Swapping side chains on a minibinder against argininosuccinate lyase

The target is argininosuccinate lyase from Hyphomicrobiales, or possibly one domain of it: MLTARLLLACTTACVLAATPALAKDRRVDIVNASGYTITNFFASAVDEDSWEEDMLDDDTLKNGETLEADIDDGSDACMYDFKAVFSDGTVLVKRKVNVCEIGTFTFKP

The starting design is a 92-residue minibinder: QLEQRRQRMFEEFQRRLQQLQQELQQELQQQQQLQFILQRLPGGGIFLVIHPNRNGRPIRVRFEFDDDEDSDYQEDIDKAIRYMREEVLRNQ

All structures and binding changes here are computed, with a model judging predicted interfaces, and none is measured.

The site centres on a target strand running from G89 to K94. Binder strand 3 lies alongside it, with R60, R62 and E64 making backbone hydrogen bonds to target V91, V93 and R95. Binder helix 2 faces a charged surface that includes target D49, D81, K83, R95 and K96. Each step starts from the best design so far.

Step 1 is F65S, in the binder loop after strand 3, and the modelled interface deteriorates. Serine rests against target R95 as phenylalanine did, and new contacts appear elsewhere, so the contacts do not explain the decline.

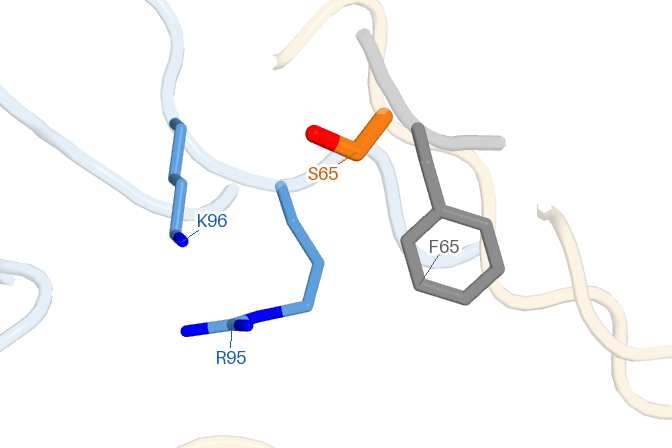
F65S beside target R95 and K96, with the old side chain gray, the new one orange and target residues blue. Here and below, any dashes link polar atoms that lie close in one sampled model; the text counts only contacts that most of the models share.

Step 2, F47N+E75M, is predicted to destabilize the complex greatly. Beforehand, F47 on binder strand 2 grazes target T90, and E75 on helix 2 grazes target R95. With the ring and the charge both gone, the binder cannot be placed reliably, and neither swap can be singled out.

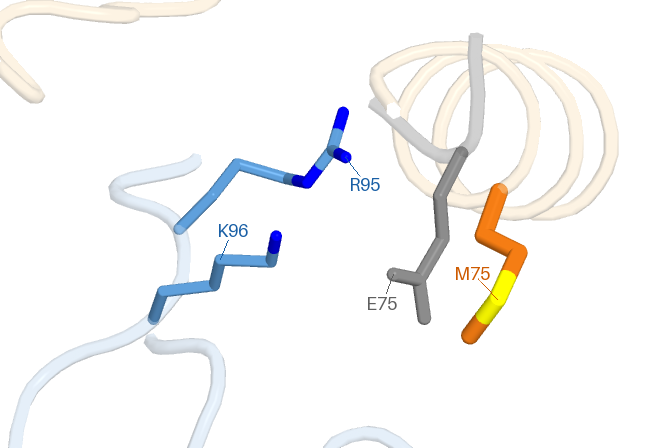
E75M with target R95 and K96.

In step 3, I37T+Q39R leaves the modelled interface essentially unchanged. Both positions are on binder strand 1 and make no lasting contact with the target before or after. The swaps are not kept.

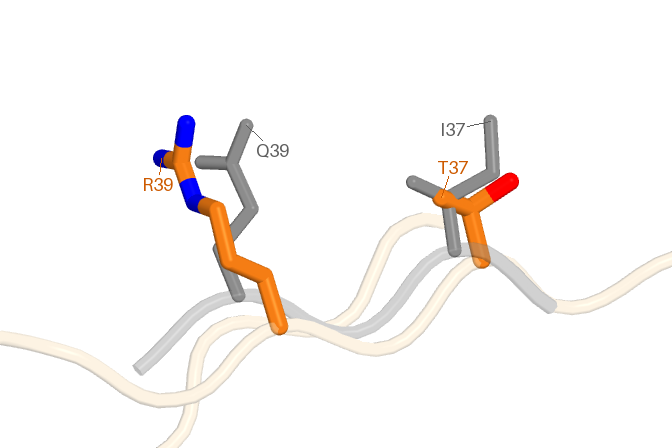
I37T+Q39R, with no target residue near enough to draw.

With S71N in step 4, the modelled interface improves greatly. The serine, in a binder loop, has no steady partner, while asparagine just reaches target K96. Binder V61 now packs against target V91, and binder D66 against target K96, although binder D76 loses its salt bridge to that lysine and some hydrogen bonds disappear. The benefit may be indirect, through a change in how the loop sits. S71N is carried forward.

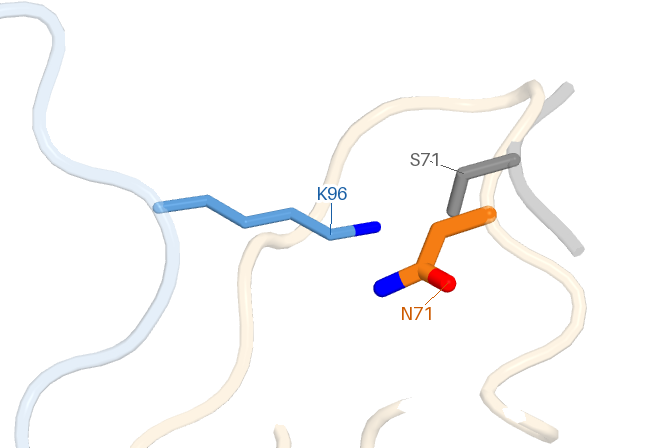
S71N with target K96.

Step 5, I81L+M84L in binder helix 2, is predicted to stabilize the complex. Neither position holds a target contact, old or new. Yet salt bridges form from binder R60 to target D88 and from binder D66 to target K96, and binder D76 settles against target R95. Repacking within the binder may be responsible. Both swaps join S71N in the best design so far.

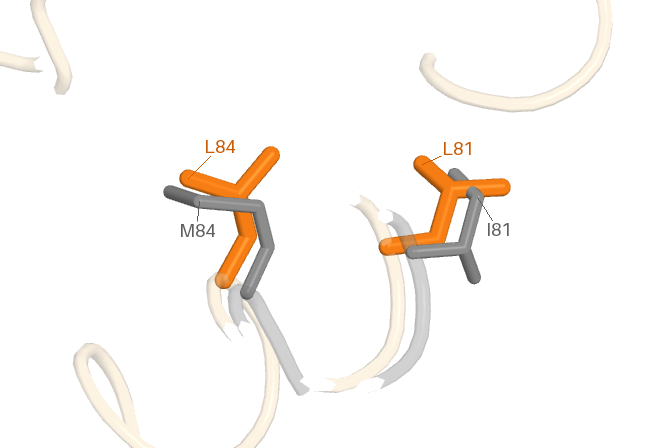
I81L+M84L, with no target residue near enough to draw.

Step 6 makes R82K+Y83L in the same helix, and the modelled interface deteriorates sharply. In the best design so far, both original residues only brush the target. Lysine gains a hydrogen bond to the backbone of target D49, and leucine stays in light contact. Farther away, binder R60 loses its bonds to target D88 and T90, which may outweigh the gain.

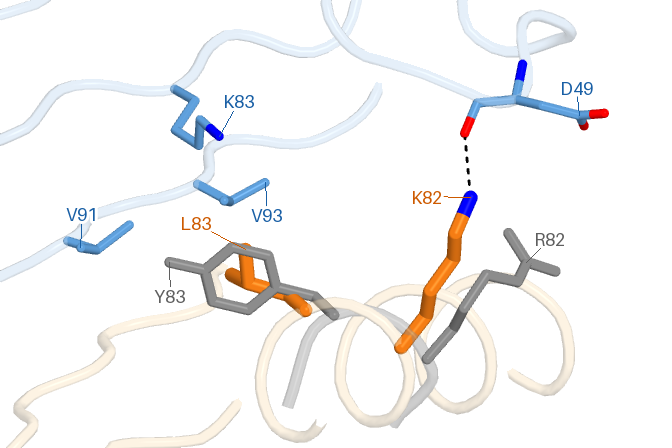
R82K+Y83L with target D49, K83, V91 and V93.

H51F+V61I, in step 7, is predicted to destabilize the complex. Position 51 on binder strand 2 has no steady target contact either way, and isoleucine on strand 3 meets target V91 as valine did. The losses lie elsewhere, in the salt bridge from binder D66 to target K96 and the packing of binder D76 against target R95.

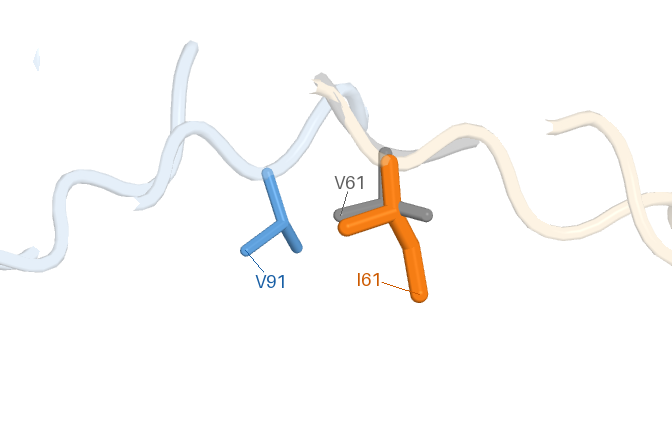
V61I with target V91.

Step 8 brings F65Y+K79E, and the modelled interface deteriorates severely. K79 on binder helix 2 had formed a salt bridge with target D81 and a hydrogen bond to the backbone of target V46, while binder F65 only skimmed target R95. No dependable arrangement emerges afterward. Glutamate could repel target D81, though the tyrosine may also contribute.

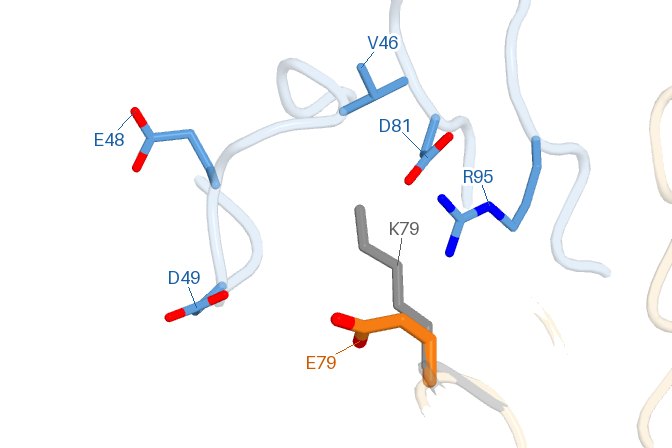
K79E with target V46, E48, D49, D81 and R95.

In step 9, E64M+F65L is predicted to destabilize the complex strongly. Methionine preserves the packing against target L92 and K94 but loses the backbone hydrogen bond to target R95, which leucine touches only lightly. Binder R60 and D66 also lose their salt bridges. The strand pairing appears to loosen at one end.

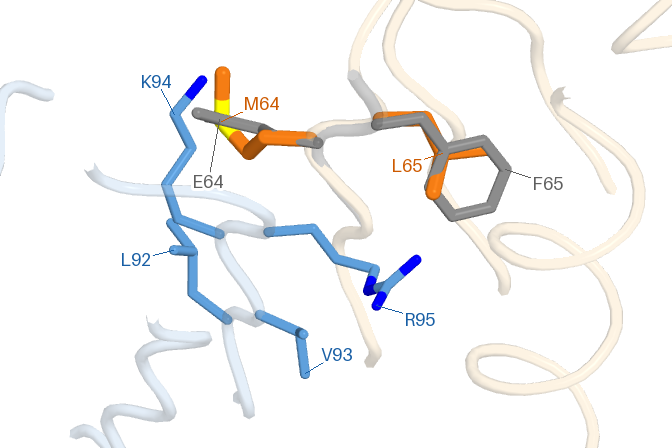
E64M+F65L with target L92, V93, K94 and R95.

Step 10 combines V61I+Y83L, and the modelled interface deteriorates greatly. Leucine packs against target V91, which the tyrosine only grazed, while binder position 61 slips to a glancing contact with it. Binder R60 loses its bonds to target D88 and T90, as it did in the earlier pair containing Y83L.

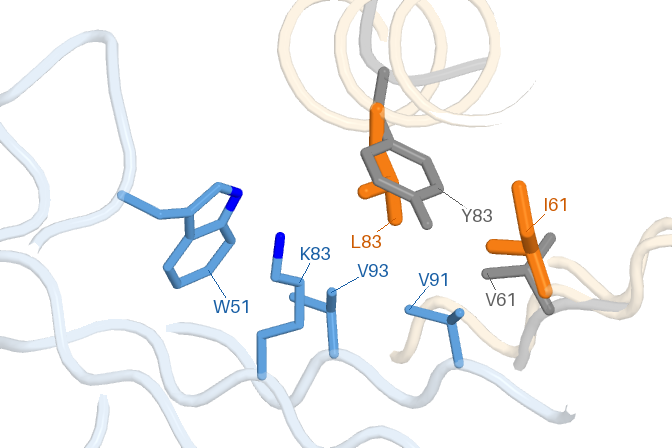
V61I+Y83L with target W51, K83, V91 and V93.

V61I alone, in step 11, is predicted to destabilize the complex. Contact with target V91 survives and binder Y83 gains packing, but binder R60 and D66 lose their salt bridges. The extra methylene may nudge the paired strands out of position. The decline is milder than in step 10, suggesting that Y83L adds a cost there.

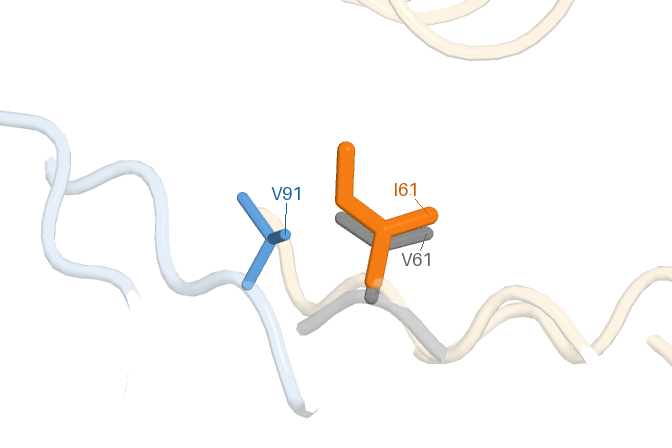
V61I with target V91.

Step 12 introduces R62F+D66W, and the modelled interface deteriorates steeply. Phenylalanine keeps the strand's backbone bonds and adds contact with target T90. Tryptophan, in the following loop, lies against target K96 but cannot replace aspartate's salt bridge. Binder E75 also loses a salt bridge that it makes to target R95 in the best design so far.

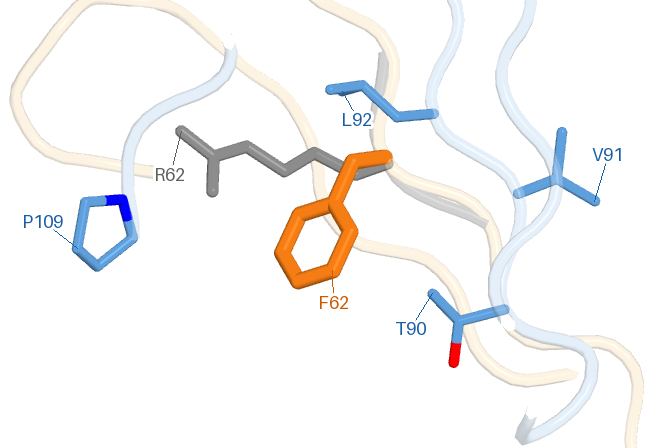
R62F with target T90, V91, L92 and P109.

In step 13, F47V+D76E is predicted to destabilize the complex greatly. Valine gives up the faint contact with target T90. On helix 2, the longer glutamate bridges to both target R95 and K96 but no longer packs against the arginine, and binder R60 loses its bonds to target D88 and T90. An added salt bridge need not mean a better interface.

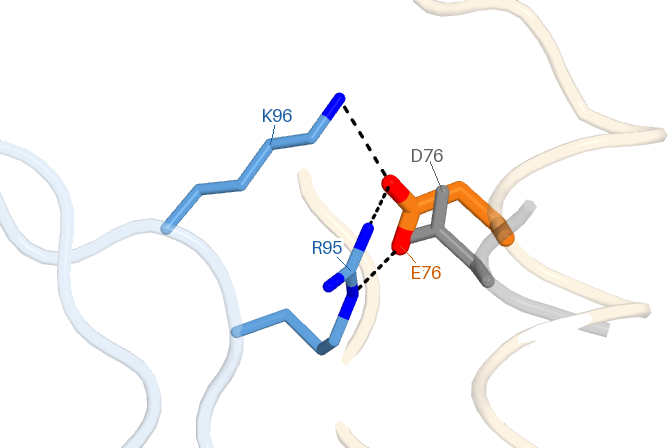
D76E with target R95 and K96.

Step 14, L81I, restores a starting residue and leaves the modelled interface about the same. Neither side chain has a steady target contact, though binder V61 loses its packing with target V91. This points to M84L as the likelier source of the gain in step 5. The binder keeps L81.

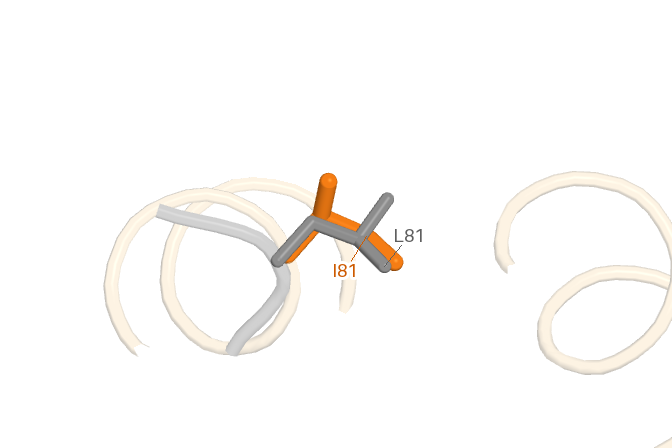
L81I, with no target residue near enough to draw.

With V61L+F63L on binder strand 3 in step 15, the modelled interface deteriorates sharply. The leucines still meet target V91 and V93, but binder R60 and D66 lose their salt bridges. Shape probably matters here as well as hydrophobicity, although the two swaps cannot be separated.

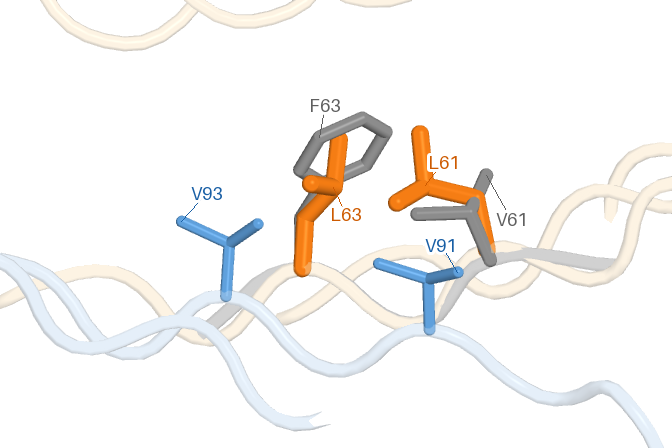
V61L+F63L with target V91 and V93.

Step 16, D76A+Y83F, is predicted to destabilize the complex severely. Alanine removes the carboxylate that paired with target R95, and phenylalanine removes the hydroxyl from a ring lightly touching target K83 and V91. The lost charge is a plausible cause, but the binder's placement is too uncertain to show new contacts.

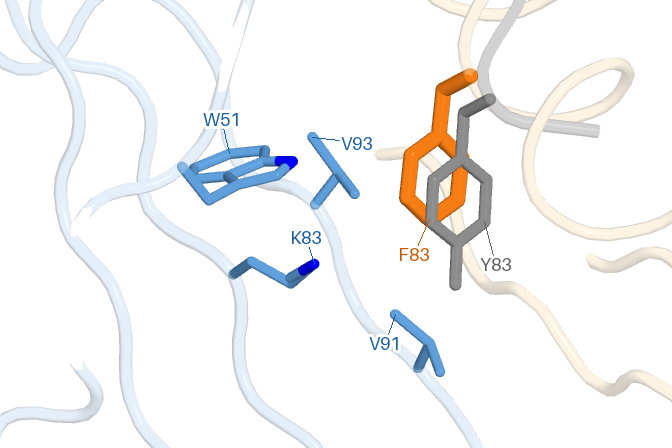
Y83F with target W51, K83, V91 and V93.

Step 17 is E64W, and the modelled interface deteriorates greatly. Tryptophan retains the backbone bonds and the contact with target L92, but not the packing against target K94, and binder R60 loses its salt bridge. Glutamate may suit this lysine's neighbourhood better than a hydrophobic residue does, which also fits step 9.

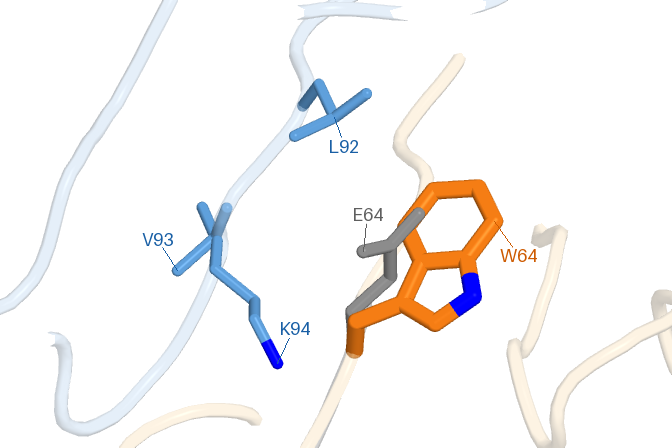
E64W with target L92, V93 and K94.

R62F by itself, in step 18, is predicted to destabilize the complex strongly. The backbone bonds and packing against target L92 remain, and contact with target T90 is added, so the contacts offer no explanation. This swap is enough for a large decline without the D66W of step 12.

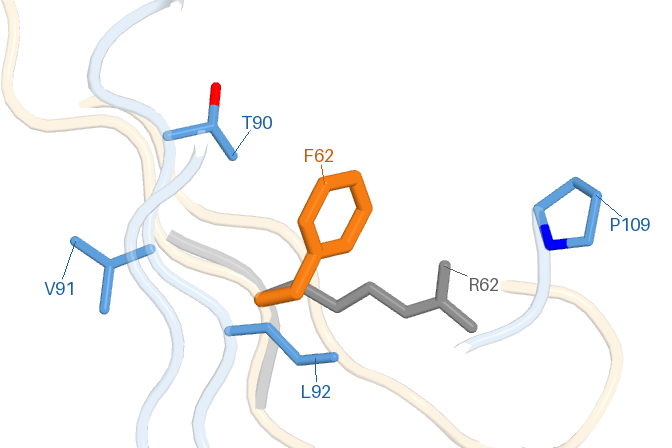
R62F with target T90, V91, L92 and P109.

In step 19, with F47T+E75Y, the modelled interface deteriorates severely. Threonine replaces the ring that grazed target T90, tyrosine removes the charge paired with target R95, and no reliable bound structure results. As in step 2, either position could be responsible.

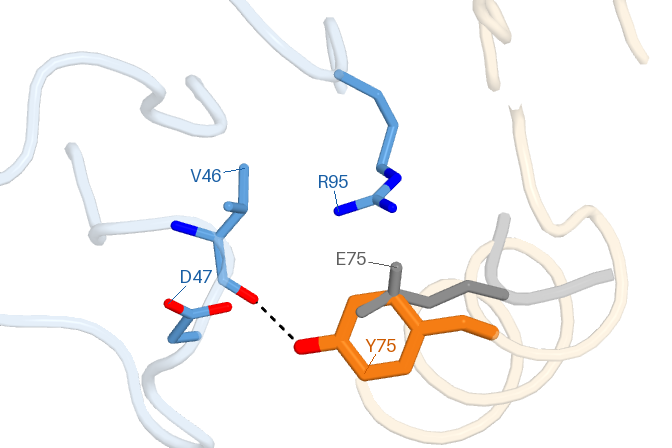
E75Y with target V46, D47 and R95.

The best design overall carries S71N+I81L+M84L, and its modelled interface is confidently placed and greatly improved over the start: QLEQRRQRMFEEFQRRLQQLQQELQQELQQQQQLQFILQRLPGGGIFLVIHPNRNGRPIRVRFEFDDDEDNDYQEDIDKALRYLREEVLRNQ

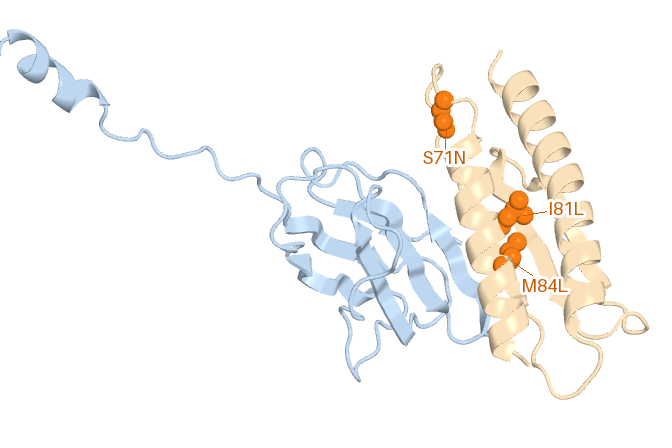
The final complex, with the target pale blue, the binder pale orange and side chains that differ from the start as orange spheres.

For this target, the predictions favor a binder strand paired by its backbone to target V91, V93 and R95. Along that binder strand they prefer a small branched V61 against target V91, an aromatic F63 against target V93, and charged R62 and E64 beside target L92. Complementary charges surround this core: binder R60 meets target D88, binder K79 meets target D81, binder D66 meets target K96, and binder E75 and D76 meet target R95. Support for these charge pairs and for binder F63 comes from contacts and combined swaps, so it is less direct.

Away from the main contacts, the predictions favor asparagine at binder position 71 and probably leucine at 84. They disfavor enlarging binder V61 or placing aromatic rings at 62 or 64, and every pair that replaces binder F47 or Y83 fares poorly. Above all, they caution against gaining a local contact at the expense of the salt bridges at either end of the paired strand.